Scientist: How does a binder grip a surface where a few nonpolar side chains lie among histidines, threonines and charged groups? That is the problem at this site on the putative nickel-responsive regulator from Pseudomonadota.

The target sequence is: MQRLTFSLDDSLARQFDEFIAAKGYVNRSEAVRDLIRSRIGSVSLDAPQDGHHAEWCVANVSFVYDHREPTITTRVLDLQHDHHDLVVTSVHTYLDHDNCLETVVLRGPTDSVRAFADQLVALRGVRHGHAHFVPLNASGHAHRHSHGTPGAHVHLRPIN

The starting minibinder is: NNESEKKIKMAYKAFKKEYKAFKKAVEKMEKEGEKISEEELNAMRANAQAAFLDWIEEIQKAKQ

Predicted complex (target, then binder):
């Protein structure tokens, strides 16, 4: 077992103790371990309890950036262009003269969607980045395409 | 089908045109230090993003 030491602002420490009490944790160390475990698990889509990996997912990726800063604005659009096969749509909410909240809806192979979401939220100048992932079940149904492409057309639906 | 593929191609060309114009404006601001009005830069960005989404919509329509 390793011991870690860190400092918190007094205001943040009070909020954390209120969170601990509200959630019923025995102590700060238990709460920290659970937050770390939960965050690491949230980054991974693999659910260890069922042994199945969802091959497909959708995601909502939300983040804030200064839309007047041309470097970040260009990088956000370049990334979406480079991964356009994953992009379903996006929404831009201009919060004020400097700030844009952007939400991008993604769909595709889980590893690709996760990697792209991670790239978006990790961009320099992106703030408040968060991705919510919904695993999909590929129910394979072969459909004839109307023009020249034989193959299965996979229907994607939420697991659960 | 040919009509869907044509619409996708046209939407992509429109996006590339708008995005090239936006990137050129950004490069001019960075190289020359010239201050582009907030309204003009926002309009150019909005046009590029709208054209990108139009292209994505044509792709999504073709999947139905």
């Amino acid at each position: 077992m390793q011991r870690l030491t860190f400092s918190l602002d007094d205001s943040l420490a009070r909020q954390f103790d209120e969170f601990i009490a509200a959630k019923g944790y025995v102590n700060r160390s238990e709460a920290v371990r659970d937050l770390i475990r939960s965050r690491i698990g949230s980054v991974s889509l693999d659910a260890p309890q069922d042994g199945h990996h969802a091959e497909w997912c959708v995601a909502n990726v939300s983040f804030v950036y200064d839309h007047r800063e041309p470097t970040i604005t260009t990088r956000v659009l370049d990334l979406q262009h480079d991964h356009h096969d994953l992009v379903v749509t996006s929404v831009h909410t201009y919060l004020d003269h400097d700030n844009c909240l952007e939400t991008v809806v993604l769909r595709g192979p889980t590893d690709s969607v996760r990697a792209f979401a991670d790239q978006l939220v990790a961009l320099r100048g992106v703030r408040h980045g968060h991705a919510h992932f919904v695993p999909l079940n590929a129910s394979g149904h072969a459909h004839r395409h109307s023009h020249g492409t034989p193959g299965a057309h996979v229907h994607l639906r939420p697991i659960n | 089908n040919n009509e869907s593929e044509k619409k996708i191609k046209m939407a992509y060309k429109a996006f590339k045109k708008e995005y090239k114009a936006f990137k050129k404006a950004v490069e001019k601001m960075e190289k020359e230090g010239e201050k582009i009005s907030e309204e003009e830069l926002n309009a150019m960005r909005a046009n590029a993003q709208a054209a990108f989404l139009d292209w994505i919509e044509e792709i999504q329509k073709a999947k139905q």

Colleague: Its two helices lie against the target's helices, strands and loops. The binder has 64 residues, so every higher residue number here belongs to the target. All these structures and outcomes are computed, not measured.

Scientist: Take the start as the parent. In the binder, M10 has no steady contact, Y12 hydrogen-bonds to target H81, and Y19 lies against L77 and D78, hydrogen-bonding to D78 and the T74 backbone. What do M to K at position 10, Y to K at position 12 and Y to F at position 19 do to binding?

Colleague: Predicted binding holds steady, and the parent stays. K12 loses H81, while F19 rests against T74, L77 and D78. Both tyrosines' hydrogen bonds seem dispensable.

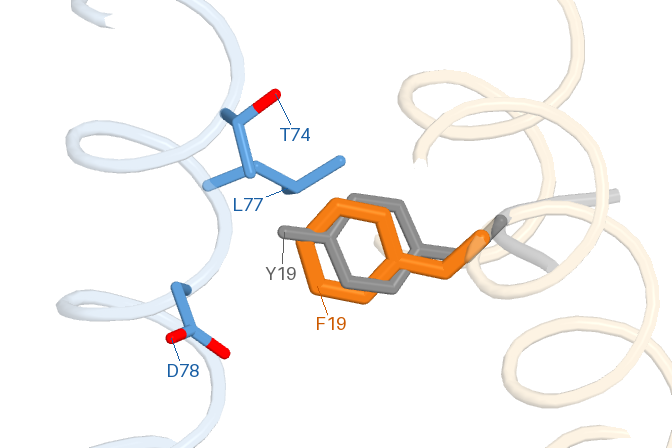
Y to F at position 19, with the old side chain gray, the new one orange, and target T74, L77 and D78 blue. These views use one predicted model apiece and draw its polar contacts as dashes; a bond that most other predictions lack is treated as absent in the text.

Scientist: Binder Y12 touches H81, I56 touches H84 and V88, and Q60 hydrogen-bonds to R107. Does binding survive Y to F at position 12, I to W at position 56 and Q to Y at position 60 intact?

Colleague: No, it is predicted to weaken sharply, with no reliable placement on the target. Two larger rings may crowd that end of the interface.

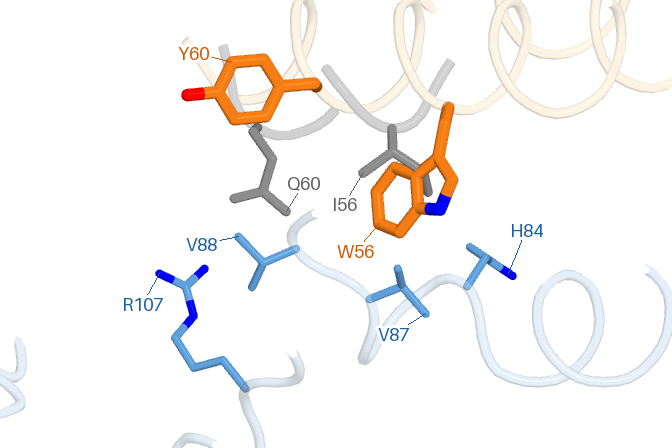
I to W at position 56 and Q to Y at position 60, near target H84, V88 and R107.

Scientist: Binder F15 rests on H81, and L53 on T89 and S90. Do F to Y at position 15 and L to V at position 53 help or hurt?

Colleague: They hurt badly in the prediction, leaving the binding arrangement uncertain. The added hydroxyl may be hard to bury, or the shorter valine may miss the target strand.

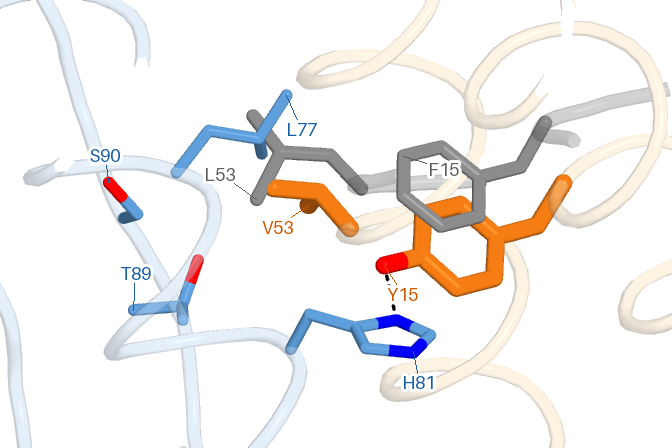
L to V at position 53 and F to Y at position 15, near target H81, T89 and S90.

Scientist: Binder E38 touches R68, and Q49 touches H92. With E to L at position 38 and Q to N at position 49, is the design a weaker or stronger partner?

Colleague: Much weaker, the prediction suggests. L38 meets H67 and R68, and N49 keeps H92 while hydrogen-bonding to S90. Binder Y12 and Y19 each lose a hydrogen bond, but the contacts don't explain so large a drop.

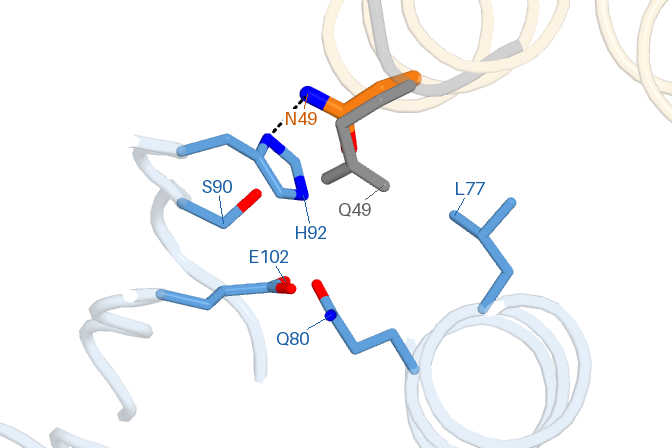
Q to N at position 49, near target S90 and H92.

Scientist: Binder A46 has no steady contact, while Q49 leans on H92. How would binding shift with A to V at position 46 and Q to L at position 49?

Colleague: It is predicted to strengthen, and this design becomes the parent. V46 grazes Y94, and L49 lies against H92. Leucine may suit the histidine ring better than a polar amide does, though either change could be responsible.

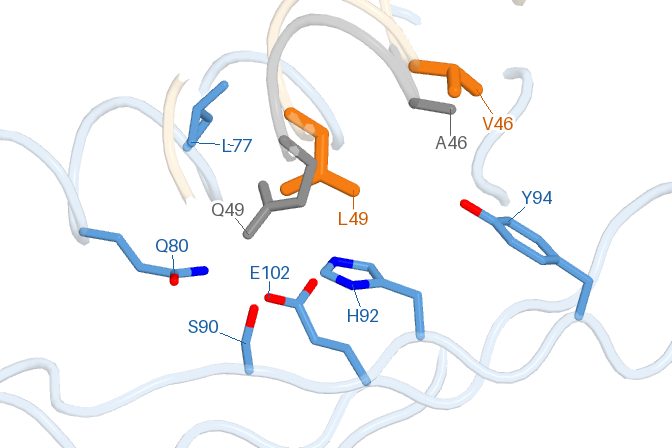
Q to L at position 49 and A to V at position 46, near target H92 and Y94.

Scientist: Binder F15 and W55 both touch H81, and W55 also covers H84. What do F to Q at position 15 and W to R at position 55 do to binding?

Colleague: They greatly weaken predicted binding, and no convincing complex emerges. Those histidines probably favor broad aromatic faces over flexible polar chains.

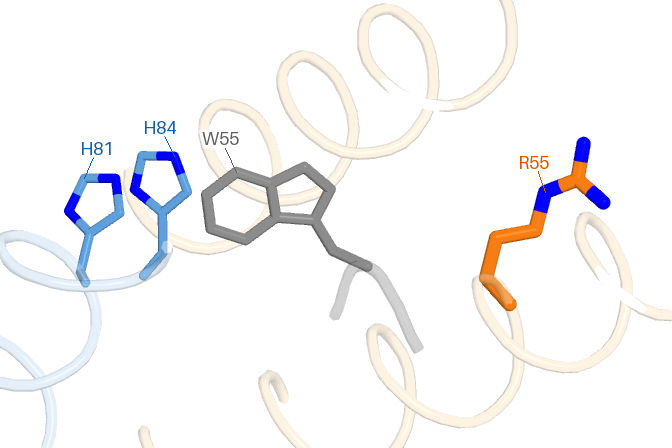
W to R at position 55, overlaid on the parent's pose beside target H81 and H84.

Scientist: Binder Y19 meets T74, L77 and D78, and F52 meets L77, Q80 and H81. Does binding survive Y to D at position 19 and F to Y at position 52?

Colleague: No, modelled binding falls steeply, with no dependable pose. I suspect the aspartate, which removes a ring and brings negative charge near target D78, but it isn't isolated here.

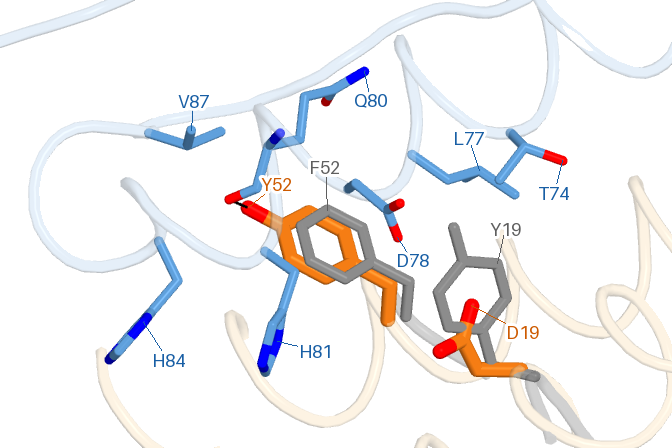
F to Y at position 52 and Y to D at position 19, near target L77, D78 and Q80.

Scientist: Binder L41 grazes P70, A48 grazes L77, and L49 sits against H92. Do L to A at position 41, A to G at position 48 and L to A at position 49 help or hurt?

Colleague: They hurt predicted binding severely, and the placement becomes uncertain. Trimming these side chains likely costs nonpolar packing, and glycine may loosen the helix.

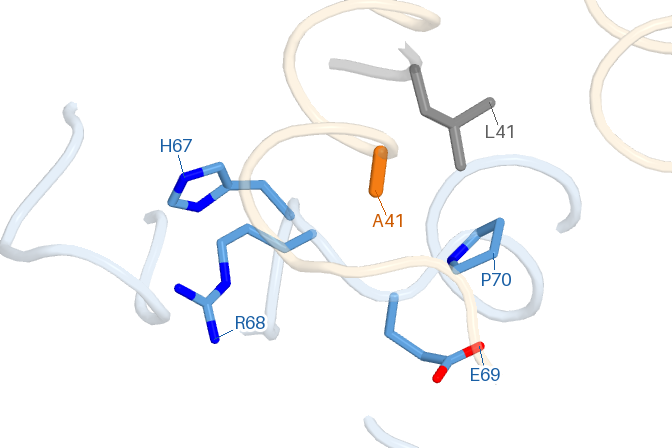
L to A at position 41, overlaid on the parent's pose near target H67 and P70.

Scientist: Binder Y12 hydrogen-bonds to H81, and E38 forms a salt bridge with R68. Do Y to D at position 12 and E to L at position 38 make a weaker or stronger partner?

Colleague: Far weaker, as computed, with no trustworthy pose. Both designs carrying L38 fare badly, hinting that R68 wants an acidic partner, though each includes another change.

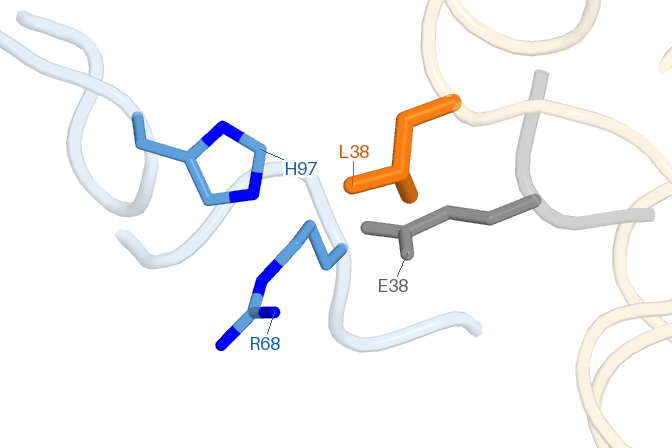
E to L at position 38, near target R68 and H97.

Scientist: Binder Y19 hydrogen-bonds to T74 and D78, while R45 touches H67 and T73 and hydrogen-bonds to the H67 backbone. How would binding shift with Y to F at position 19 and R to G at position 45?

Colleague: It is expected to weaken. F19 still covers T74, L77 and D78, but G45 holds nothing steadily. Since F19 is tolerated in an earlier design, losing arginine's reach is the likelier cause.

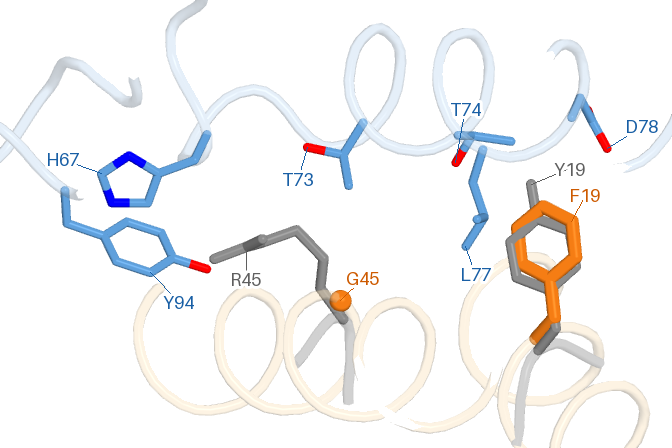
Y to F at position 19 and R to G at position 45, near target H67, T73 and D78.

Scientist: Binder Y19 spans T74, L77 and D78, L49 meets H92, and L53 now only brushes S90. What do Y to I at position 19, L to F at position 49 and L to F at position 53 do?

Colleague: They weaken computed binding greatly. F49 reaches T73, L77 and H92, and F53 meets T89 and S90, but I19 keeps only L77. Binder I56 and Q60 lose contacts at V87 and V88, so the added bulk may displace the second helix.

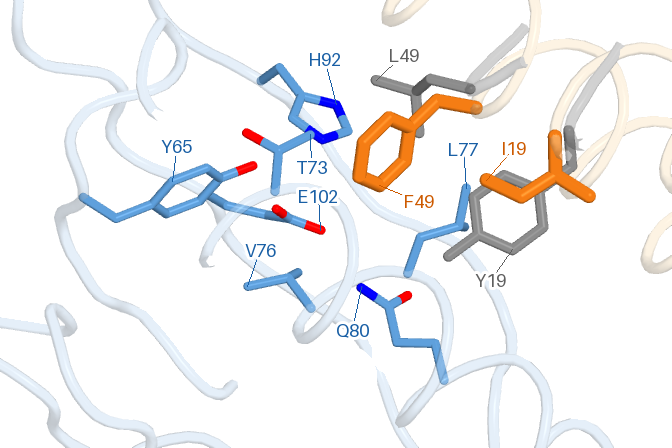
L to F at position 49 and Y to I at position 19, near target T73, L77 and H92.

Scientist: Binder K16 skims H81, and F22 skims T73 and T74. Does binding survive K to L at position 16 and F to Y at position 22?

Colleague: Yes, predicted binding is about the same, and the parent stays. L16 makes no lasting contact, while Y22 settles against T74. These lightly engaged positions seem to have some latitude.

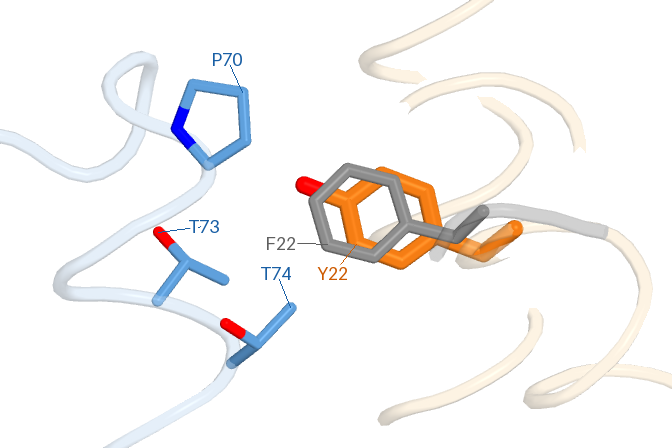
F to Y at position 22, near target P70, T73 and T74.

Scientist: Binder I56 touches H84 and V87, Q60 hydrogen-bonds to R107 and the V87 backbone, and K63 sits near the similarly charged R107. Do I to L at position 56, Q to W at position 60 and K to E at position 63 help or hurt?

Colleague: They hurt greatly in the model, which gives no clear placement. Glutamate ought to suit R107, but replacing glutamine's amide with a bulky ring may outweigh that.

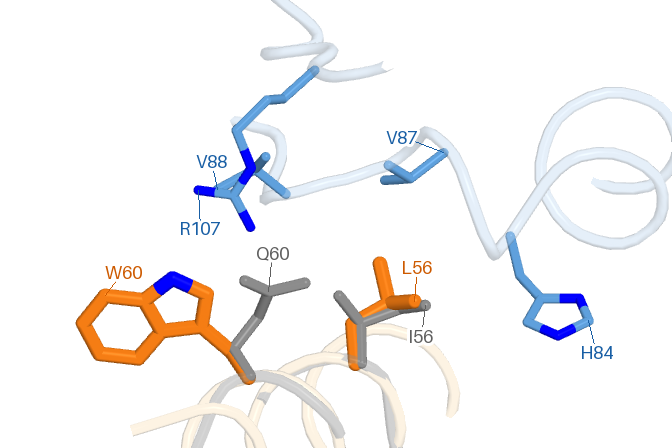
Q to W at position 60 and I to L at position 56, overlaid on the parent's pose near target V87 and R107.

Scientist: Binder N42 brushes H67, and K63 neighbors R107. Do N to G at position 42 and K to P at position 63 give a weaker or stronger partner?

Colleague: Much weaker by prediction, with no reliable complex. Such sparse contacts explain little, but glycine and proline can both destabilize a helix.

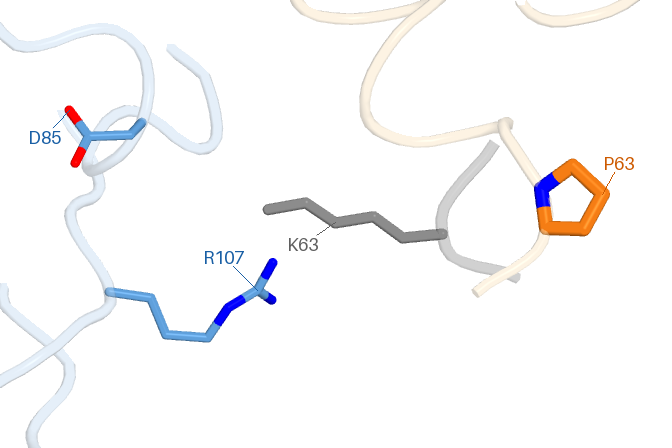
K to P at position 63, overlaid on the parent's pose near target D85 and R107.

Scientist: Binder E30 grazes T71, and F52 nestles among L77, Q80 and H81. How would binding shift with E to R at position 30 and F to I at position 52?

Colleague: It is predicted to drop sharply, leaving the pose unresolved. Isoleucine probably cannot fill the ring's central place, although the charge reversal may contribute.

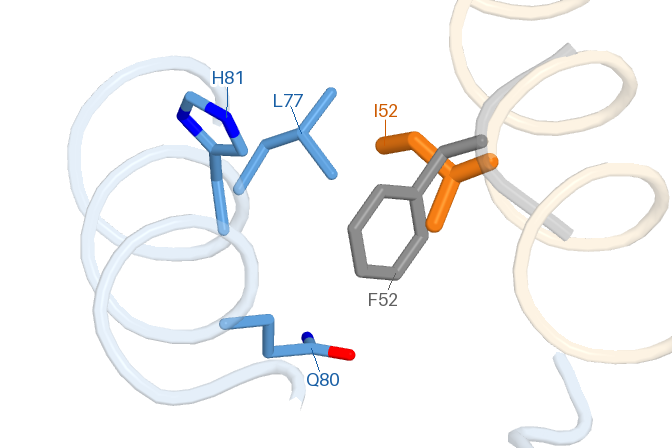
F to I at position 52, overlaid on the parent's pose beside target L77, Q80 and H81.

Scientist: Binder Y19 hydrogen-bonds to T74 and D78, F22 skims T73 and T74, and F52 touches L77, Q80 and H81. What do Y to F at position 19, F to Y at position 22 and F to Y at position 52 do?

Colleague: They strengthen predicted binding, making this the parent. F19 lies along T74, L77 and D78, Y22 meets T73, and Y52 touches L77 and Q80, hydrogen-bonding to the latter. That bond may explain the gain, though no change is isolated. It also points to D19 as the trouble in the earlier design with Y52.

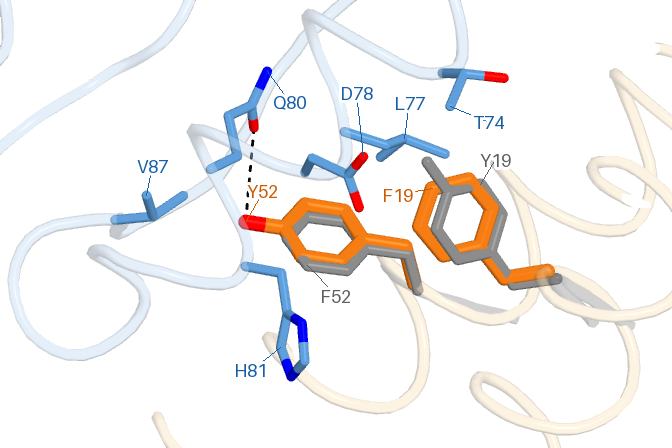
F to Y at position 52 and Y to F at position 19, near target L77, D78 and Q80.

Scientist: Binder K23 touches T74 and forms a salt bridge with D78, V26 meets P70, and W55 covers H81 and H84. Does binding survive K to P at position 23, V to R at position 26 and W to M at position 55?

Colleague: No, it is computed to weaken drastically, without a credible pose. Proline removes the charge and may kink the helix, while the other changes likely disrupt packing.

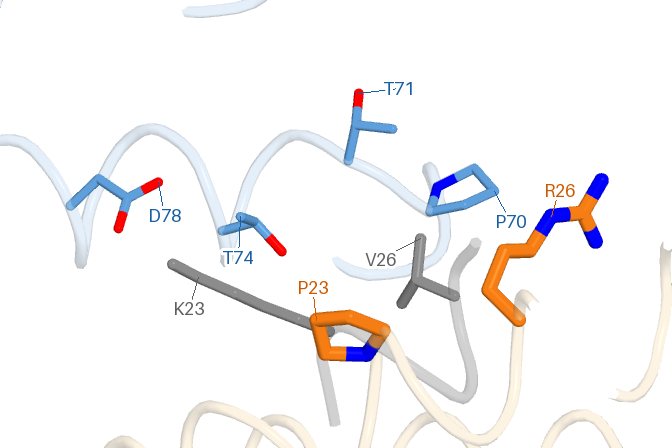
K to P at position 23 and V to R at position 26, overlaid on the parent's pose near target P70, T74 and D78.

Scientist: Binder Y12 hydrogen-bonds to H81, and L49 now touches T73, L77 and H92. Do Y to F at position 12 and L to K at position 49 help or hurt?

Colleague: They hurt modelled binding badly. F12 stays against H81, while K49 hydrogen-bonds to Q80 and S90 and forms a salt bridge with E102. Those bonds may not repay the cost of stripping water from lysine and losing leucine's packing.

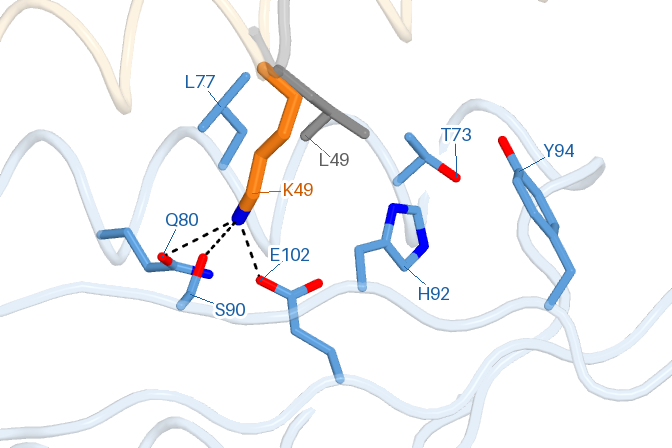
L to K at position 49, near target Q80, S90 and E102.

Scientist: Binder R45 lies along H67, T73 and Y94, hydrogen-bonding to Y94, and I56 touches V87. Do R to Q at position 45 and I to L at position 56 make a weaker or stronger partner?

Colleague: Weaker, the prediction indicates. Q45 hydrogen-bonds to T73 and the H67 backbone but loses Y94, and L56 only brushes V87, V88 and T89. Looser packing at either position could account for it.

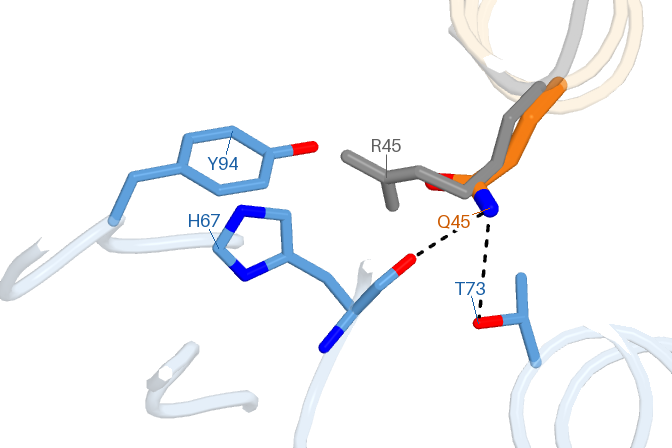
R to Q at position 45, near target H67, T73 and Y94.

Scientist: Which design comes out best overall?

Colleague: The one carrying V46 and L49 together with F19, Y22 and Y52. It is predicted to bind far better than the start, with a confidently modelled interface.

Its sequence is: NNESEKKIKMAYKAFKKEFKAYKKAVEKMEKEGEKISEEELNAMRVNALAAYLDWIEEIQKAKQ

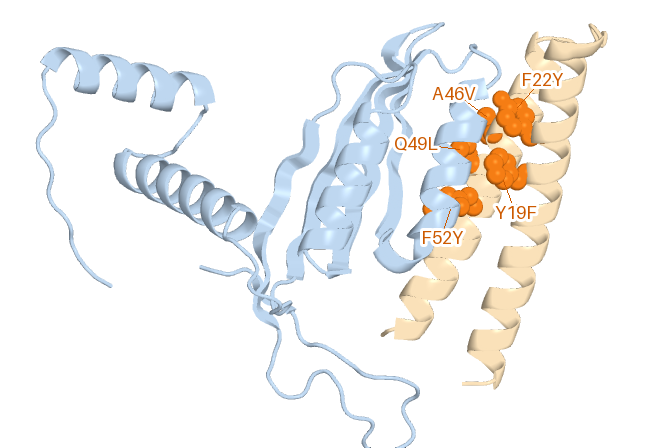
The final complex, with the target pale blue, the binder pale orange, and side chains that differ from the start as orange spheres.

Scientist: So what does this target want from a binder?

Colleague: The predictions favor aromatic rings along the target helix: binder F15 and W55 against H81, F19 and Y52 around L77, and Y52's hydroxyl reaching Q80. Toward the strands, they favor medium-sized nonpolar side chains, as in L49, L53 and I56. Around that core, long polar side chains pair binder K23 with D78, E38 with R68, R45 with Y94 and Q60 with R107.

Because the changes come in groups, each residue's role is an inference. Still, the predictions argue against removing the central rings, adding bulk along the strands, placing charge at position 19 or 49, or putting glycine or proline in the helices. They favor a close-fitting core, with hydrogen bonds added where the packing can be kept.